Predicted changes in a small binder against a lumazine-binding protein

The target is a lumazine-binding protein from Holophagaceae; the sequence shown may be one domain of it.

Target: MPRGESKYVGTIRGNLALSPGAGLALGPEDACRAIKRTVSAFTEAWYWGDEAALRATLHPDHLNRLLTLGDDKRPLGVQAALGAGIAPERRTASIRVLDLRPASASAVAELHGWVVHLHLAKASGAWRVVNALWETRPVQGA

Starting binder: GYPATLTITKDPNSRSYVEIEVSKEGSNEIHLVFLPPKEVNREKILKALKIMLEDAVEDGLISEEEAKELYKIAEEELQ

Every structure and every binding effect described here is computed, and none has been measured.

1. The first variant makes one change, isoleucine 30 to valine, in the binder's strand 3. Ile30 packs against the target's Lys36 and Ile95, and its backbone hydrogen-bonds with that of Ile95. In the presence of this change, predicted binding to the target appears unaffected, so the starting binder remains the best design so far. Val30 keeps all of these contacts. The likely reason is that valine is only slightly smaller and just as greasy.

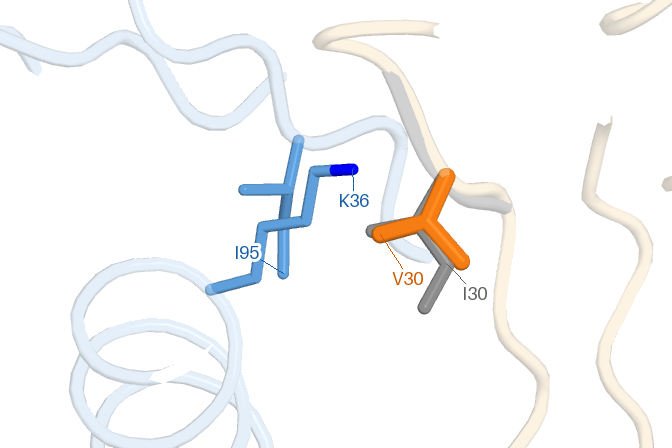
Close-up of isoleucine 30 to valine, with the old side chain in gray, the new one in orange, and the target's Lys36 and Ile95 in blue. Dashes in these pictures mark polar contacts in a single prediction; the description keeps to bonds found in a majority of the models.

2. The next variant changes phenylalanine 34 to arginine, also in strand 3. Phe34 lies against the target's Thr43, Glu44 and Tyr47, and its backbone bonds with that of Arg91. Should arginine be adopted, the target is predicted to be held more tightly, and the change is carried forward. Arg34 hydrogen-bonds to the side chains of the target's Ser40 and Thr43 and to the backbone of Ser40, and rests on Glu44. A polar, positively charged side chain probably suits this polar, partly acidic patch better than an aromatic ring.

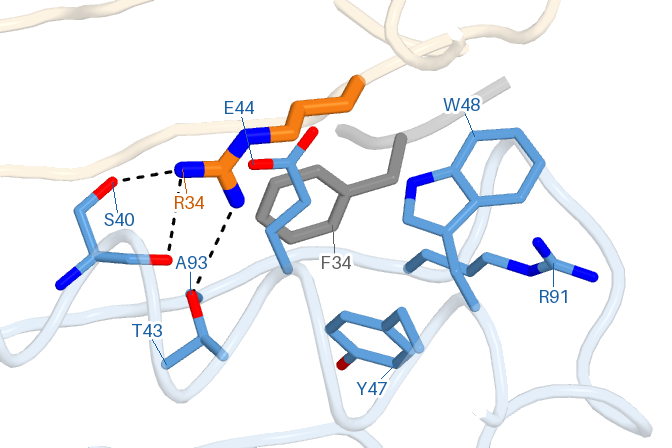
Close-up of phenylalanine 34 to arginine, with the target's Ser40, Thr43, Glu44, Tyr47, Trp48, Arg91 and Ala93.

3. Two changes come together here: leucine 32 to serine in strand 3, and glutamate 66 to aspartate in helix 2. Leu32 packs on the target's Ala93 and pairs with it backbone to backbone, while Glu66 only grazes Leu16. Carrying both, the binder is predicted to bind far worse than the best design so far, and neither is kept. The model finds no placement reliable enough to read contacts from. Small, polar serine may give up the greasy contact at Ala93, but the pair cannot be separated.

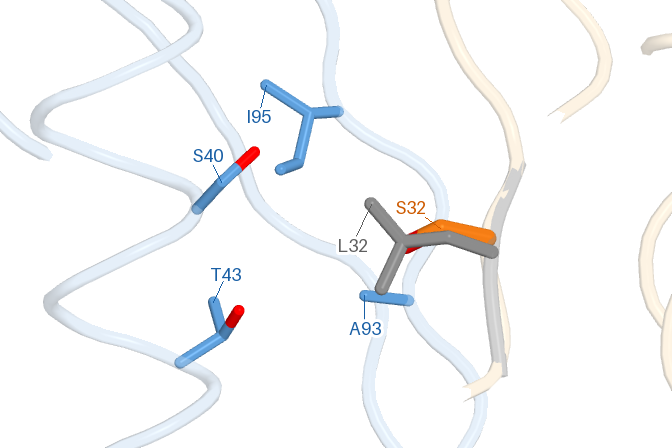
Close-up of leucine 32 to serine, with the target's Ser40, Thr43, Ala93 and Ile95.

4. This variant changes arginine 15 to lysine and proline 36 to glutamate, both in loops. Arg15 forms salt bridges with the target's Glu44 and Asp50 and packs on Trp48 and Asp50; Pro36 sits against Trp48 and Pro88. In the presence of both changes, modelled binding appears severely diminished, and the best design so far stands. No trustworthy pose emerges. Lysine keeps the positive charge, so one suspicion falls on the negative charge that glutamate brings beside Trp48 and Pro88, though either change could be responsible.

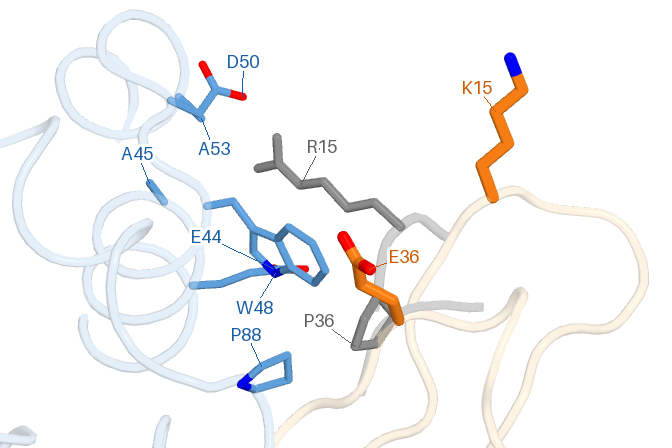
Close-up of arginine 15 to lysine and proline 36 to glutamate, the variant laid onto the earlier design's pose, with the target's Glu44, Ala45, Trp48, Asp50, Ala53 and Pro88.

5. Four changes are combined: leucine 6 to alanine in strand 1, glycine 26 to glutamate in a loop, leucine 32 to glycine in strand 3, and glutamate 66 to tryptophan in helix 2. Only Leu32 has firm contacts, both with the target's Ala93; the others have at most glancing ones, Leu6 with Arg13, Gly26 with Leu24 and Ala25, and Glu66 with Leu16. Should all four be adopted, the target is expected to be held far more weakly, so none is retained. The predicted position is too uncertain to interpret. Glycine has no side chain to pack on Ala93, which may contribute.

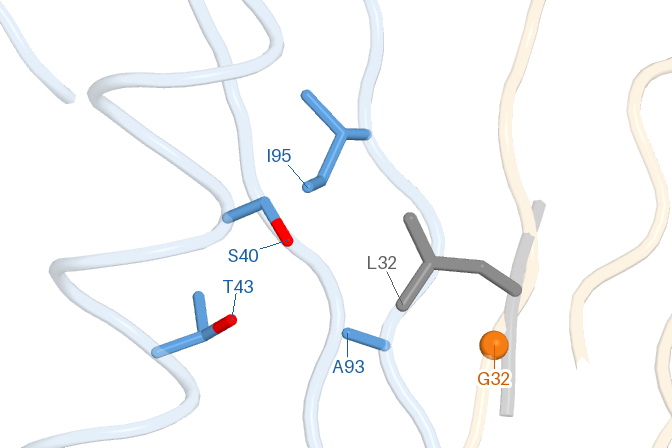
Close-up of leucine 32 to glycine, with the target's Ser40, Thr43, Ala93 and Ile95.

6. Two neighbours in strand 3 change: leucine 32 to serine and valine 33 to tryptophan. Leu32 packs on and backbone-bonds with the target's Ala93, and Val33 packs on Thr92. Carrying this pair, the binder is computed to bind far worse than the best design so far, which is left as it was. Again there is no dependable pose. Serine loses greasy surface and tryptophan adds much bulk; either could plausibly hurt, and the result does not say which.

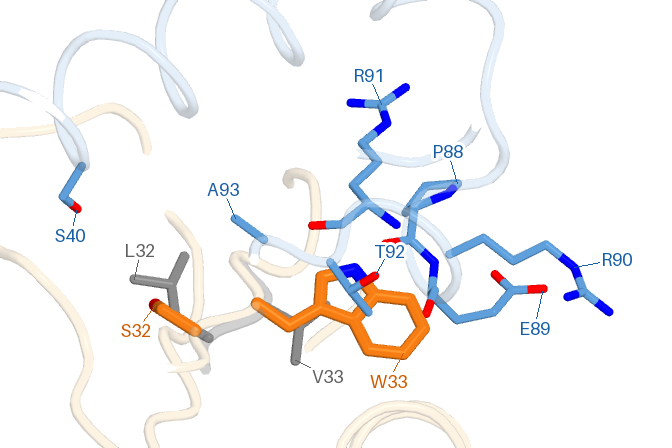
Close-up of leucine 32 to serine and valine 33 to tryptophan, the variant laid onto the earlier design's pose, with the target's Ser40, Pro88, Glu89, Arg90, Arg91, Thr92 and Ala93.

7. This variant has a single change, leucine 32 to valine. As before, Leu32 packs on the target's Ala93 and shares a backbone hydrogen bond with it. In the presence of valine, predicted binding appears greatly diminished, and leucine stays. Val32 only brushes Ala93 and Ile95, and the backbone bond is gone. Valine is greasy too, so the trouble is probably its smaller size. With nothing else altered, the loss belongs to this position.

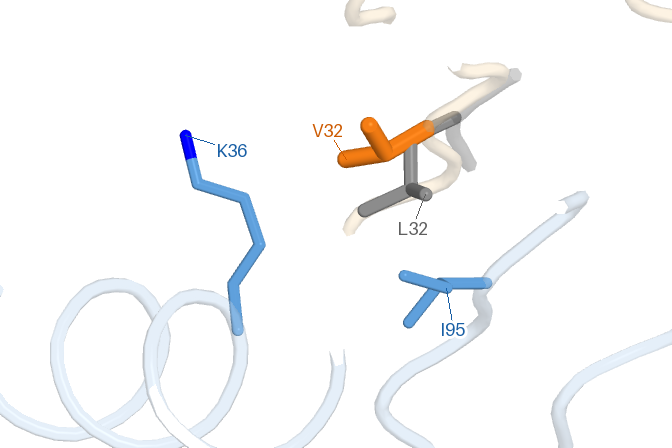
Close-up of leucine 32 to valine, the old binder laid onto the new pose, with the target's Lys36 and Ile95.

8. Two changes are made: threonine 5 to isoleucine in strand 1, and aspartate 55 to glutamate in helix 1. Thr5 has no steady contact with the target, whereas Asp55 hydrogen-bonds to the target's Thr92. Should both be adopted, the target is predicted to be held more tightly, and both are carried forward. Glu55 keeps the hydrogen bond and also packs on Thr92, as does the binder's Met52 after a shift in pose; Ile5 merely grazes Thr11. Glutamate's extra length may help, but the two changes are not tested apart.

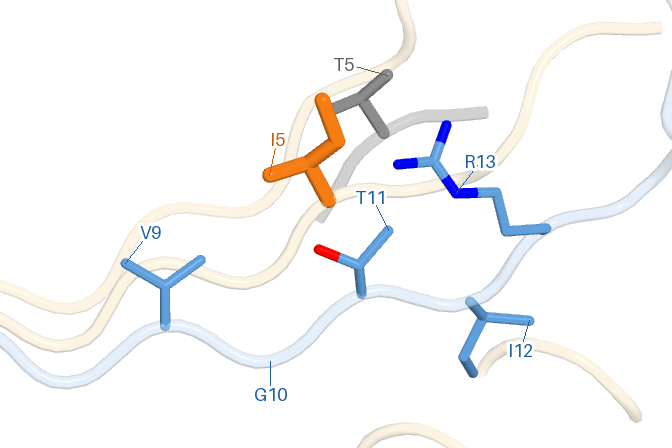
Close-up of threonine 5 to isoleucine, with the target's Val9, Gly10, Thr11, Ile12 and Arg13.

9. Four changes arrive together: serine 14 to arginine in a loop, isoleucine 30 to valine in strand 3, and lysine 44 to leucine and methionine 52 to leucine in helix 1. Ser14 and Lys44 have no steady target contact; Ile30 packs on the target's Lys36 and Ile95 and backbone-bonds with Ile95, and Met52 packs on Thr92. Carrying all four, the binder is predicted to bind better than the best design so far, and all four are kept. Arg14 forms a salt bridge with the target's Glu44, as Arg34 now does, and Leu44 packs on the target's Glu89. Val30 and Leu52 keep the earlier contacts. The new opposite-charge pairing is a plausible help, but the gain belongs to the group.

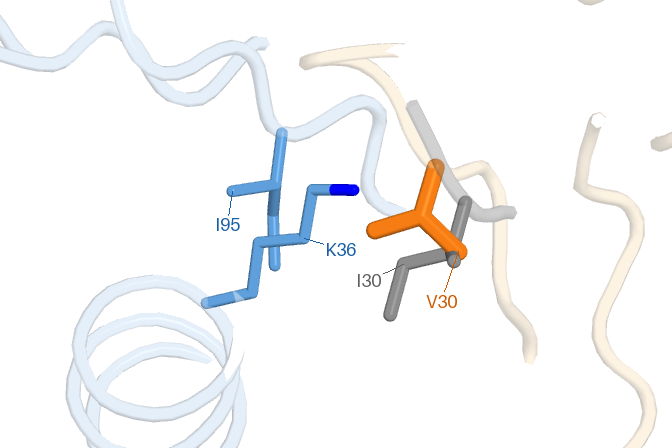
Close-up of isoleucine 30 to valine, with the target's Lys36 and Ile95.

10. Here leucine 6 becomes lysine and aspartate 11 becomes leucine in strand 1, while leucine 44 becomes alanine and lysine 47 becomes isoleucine in helix 1. Leu6 packs on the target's Ile12, Leu44 packs on Glu89, and Lys47 both packs on and forms a salt bridge with Glu89; Asp11 touches nothing steadily. In the presence of these four changes, computed binding appears greatly diminished, and none is kept. Lys6 barely reaches the target's Lys7, Ala44 loses its contact, and Ile47 still packs on Glu89 but, being uncharged, cannot pair with it. That lost charge pairing may matter. Ser16 also loses its hydrogen bonds to Glu44 and Trp48.

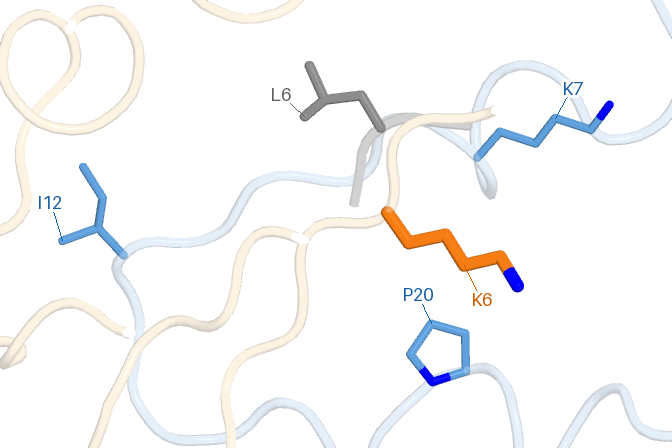
Close-up of leucine 6 to lysine, with the target's Lys7, Ile12 and Pro20.

11. This variant combines leucine 6 to glutamine, arginine 15 to leucine, valine 33 to glutamine and proline 36 to glutamate. Leu6 packs on the target's Ile12; Arg15 packs on Trp48 and Asp50 and forms a salt bridge with Asp50; Val33 packs on Arg91 and Thr92; Pro36 packs on Trp48 and Pro88. Should all four be adopted, the target is expected to be held far more weakly, so the best design so far is unchanged. No reliable contacts can be read. Leucine cannot replace Arg15's charge opposite Asp50, one possible cause among four.

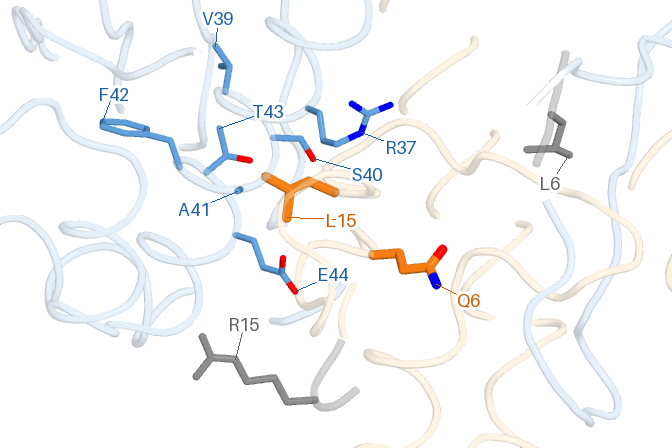
Close-up of arginine 15 to leucine and leucine 6 to glutamine, the variant laid onto the earlier design's pose, with the target's Arg37, Val39, Ser40, Ala41, Phe42, Thr43 and Glu44.

12. One loop residue changes, proline 37 to lysine. Pro37 has no steady contact with the target. Carrying lysine, the binder is predicted to bind like the best design so far, and proline is retained. Lys37 makes no steady contact either, which probably explains why the added charge has little effect.

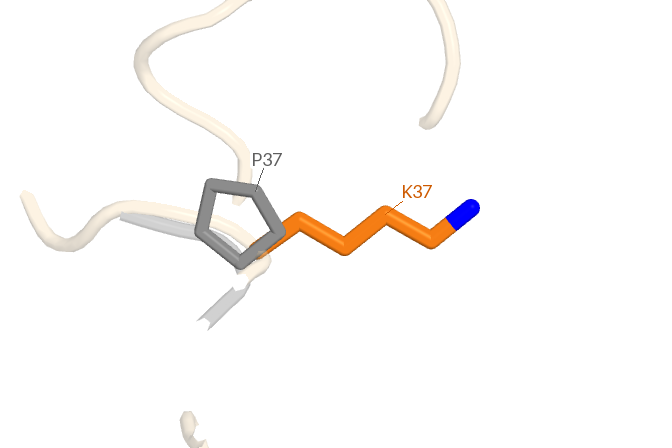
Close-up of proline 37 to lysine, with no target residue close enough to be drawn.

13. Two strand residues change: lysine 10 to aspartate and leucine 32 to isoleucine. Lys10 packs on the target's Tyr8 and Val9; Leu32 packs on and backbone-bonds with Ala93. In the presence of both, modelled binding appears unaffected, and neither is carried forward. Asp10 packs on the target's Arg13 and hydrogen-bonds to the backbone of Gly14. Ile32 keeps the backbone bond but not the packing on Ala93. Isoleucine is as large and greasy as leucine, which may be why it is tolerated.

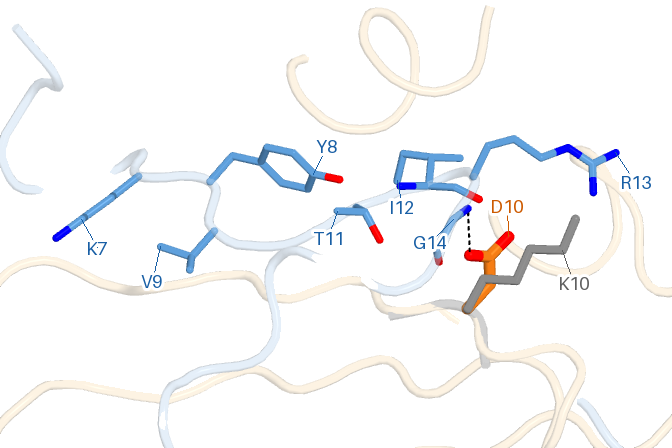
Close-up of lysine 10 to aspartate, with the target's Lys7, Tyr8, Val9, Thr11, Ile12, Arg13 and Gly14.

14. The single change here is asparagine 13 to aspartate, in a loop. Asn13 has no steady target contact. Should aspartate be adopted, the target is predicted to be held more weakly, and asparagine stays. Asp13 touches nothing steadily either. The pose shifts and Glu69 loses its hydrogen bond to the target's Asn15, but the previous variant lost that bond at no predicted cost. The contacts therefore do not explain this result.

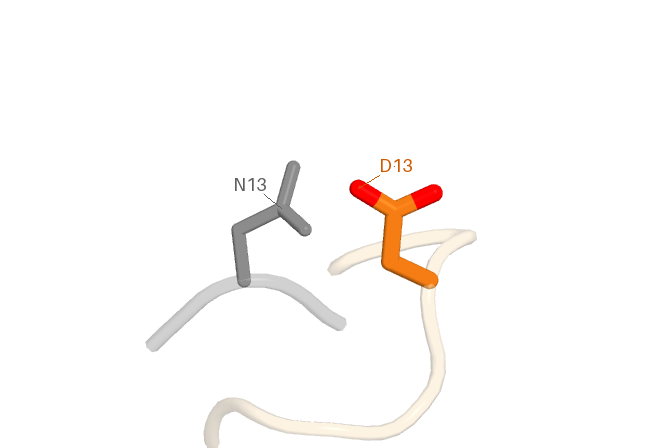
Close-up of asparagine 13 to aspartate, the old binder laid onto the new pose, with no target residue close enough to be drawn.

15. Four changes are spread across the binder: isoleucine 5 to lysine, glutamate 25 to alanine, leucine 35 to glutamine and glutamate 69 to isoleucine. Ile5 grazes the target's Arg13, Glu25 has no steady contact, Leu35 packs on Pro88, and Glu69 hydrogen-bonds to Asn15. Carrying them all, the binder is computed to bind far worse than the best design so far, and none is kept. The model gives no pose worth interpreting. Polar glutamine may suit the spot beside Pro88 poorly, but the loss cannot be assigned to one change.

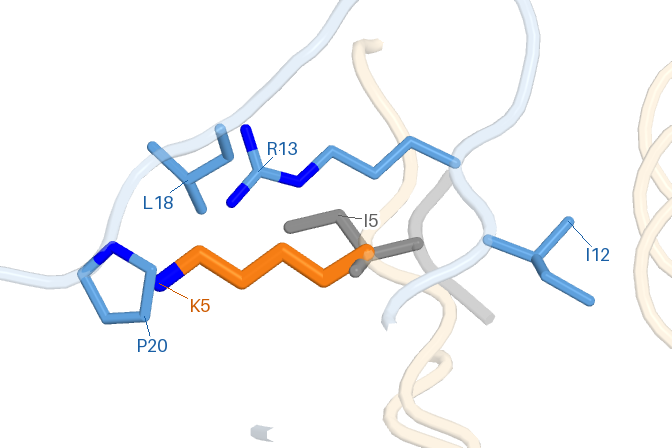
Close-up of isoleucine 5 to lysine, the variant laid onto the earlier design's pose, with the target's Ile12, Arg13, Leu18 and Pro20.

16. This variant changes only lysine 10 to aspartate. Lys10 packs on the target's Tyr8 and Val9. In the presence of aspartate, predicted binding appears unaffected, and lysine stays in place. Asp10 has no steady contact in this model, despite the reversed charge. The packing made by Lys10 therefore seems dispensable.

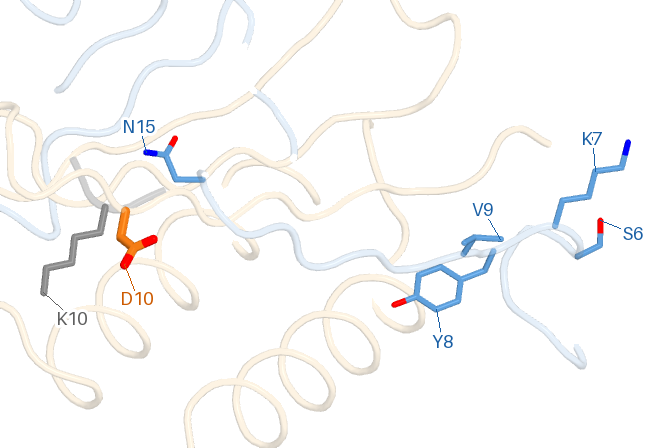
Close-up of lysine 10 to aspartate, with the target's Ser6, Lys7, Tyr8, Val9 and Asn15.

17. Lysine 10 to aspartate is joined by tyrosine 17 to phenylalanine, in strand 2. Lys10 packs on the target's Tyr8 and Val9, while Tyr17 has no steady contact. Should both be adopted, the target is expected to be held equally tightly, and neither is carried forward. Asp10 now packs on the target's Ile12, and Phe17 still touches nothing steadily. Phenylalanine merely lacks tyrosine's hydroxyl, a small loss where no contact depends on it.

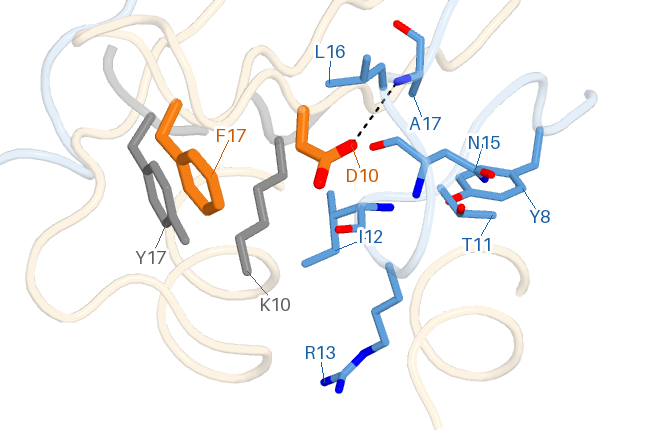
Close-up of lysine 10 to aspartate and tyrosine 17 to phenylalanine, with the target's Tyr8, Thr11, Ile12, Arg13, Asn15, Leu16 and Ala17.

18. Threonine 9 changes to valine in strand 1, together with leucine 32 to isoleucine in strand 3. Thr9 only grazes the target's Tyr8 and Gly10; Leu32 packs on and backbone-bonds with Ala93. Carrying both, the binder is predicted to bind like the best design so far, which stays as it was. Val9 just brushes the target's Ile12, and Ile32 again keeps the backbone bond without the packing. Isoleucine's similar size and greasiness may again account for the tolerance.

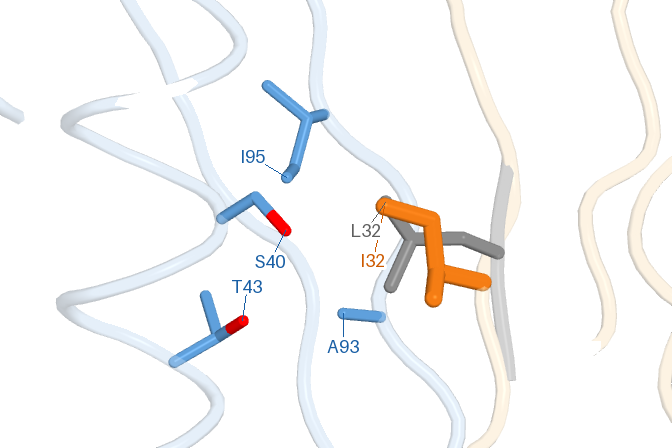
Close-up of leucine 32 to isoleucine, with the target's Ser40, Thr43, Ala93 and Ile95.

The best design overall is the one reached with the ninth variant. It carries Ile5, Arg14, Val30, Arg34, Leu44, Leu52 and Glu55, and is predicted to bind far better than the starting binder.

Final binder: GYPAILTITKDPNRRSYVEIEVSKEGSNEVHLVRLPPKEVNRELILKALKILLEEAVEDGLISEEEAKELYKIAEEELQ

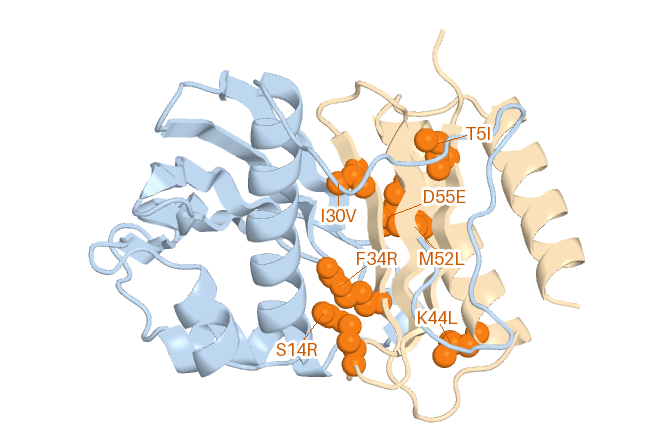
The whole final complex, with the target in pale blue, the binder in pale orange, and the side chains that differ from the start as orange spheres.

What this target wants, as far as the predictions go, is a binder strand lined up with its own strand at residues 93 to 97. The binder's Asn28, Val30 and Leu32 make backbone hydrogen bonds there. Position 32 favors a large greasy residue: leucine or isoleucine serves, valine alone costs a great deal, and serine and glycine appear only in failing combinations. Position 30 accepts isoleucine or valine.

Beside that strand, the predictions favor positive charge facing the target's acidic residues. Arginine at 34 is supported on its own, near Ser40 and Glu44. Arginine at 14, also facing Glu44, is supported only as part of a group. Arginine at 15 faces Asp50, and both variants that replace it do far worse, though always with other changes. Lys47, opposite Glu89, carries the same caution.

Leu35 and Pro36 offer greasy contact to Pro88, and Pro36 also meets Trp48; polar or charged replacements there appear only in variants that fare far worse. On helix 1, Glu55 reaches Thr92 and Leu44 rests on Glu89, both gained in combinations. Leu6, against Ile12, is best left greasy, again on mixed evidence.

Positions 10, 17 and 37 tolerate the changes tried, so they offer freedom rather than gain. Position 13 is a warning: aspartate is predicted to weaken binding there although the residue touches nothing. Above all, the predictions advise against shrinking residue 32, and suggest caution about removing positive charge near Asp50 and Glu89 or placing a negative one beside Trp48 and Pro88.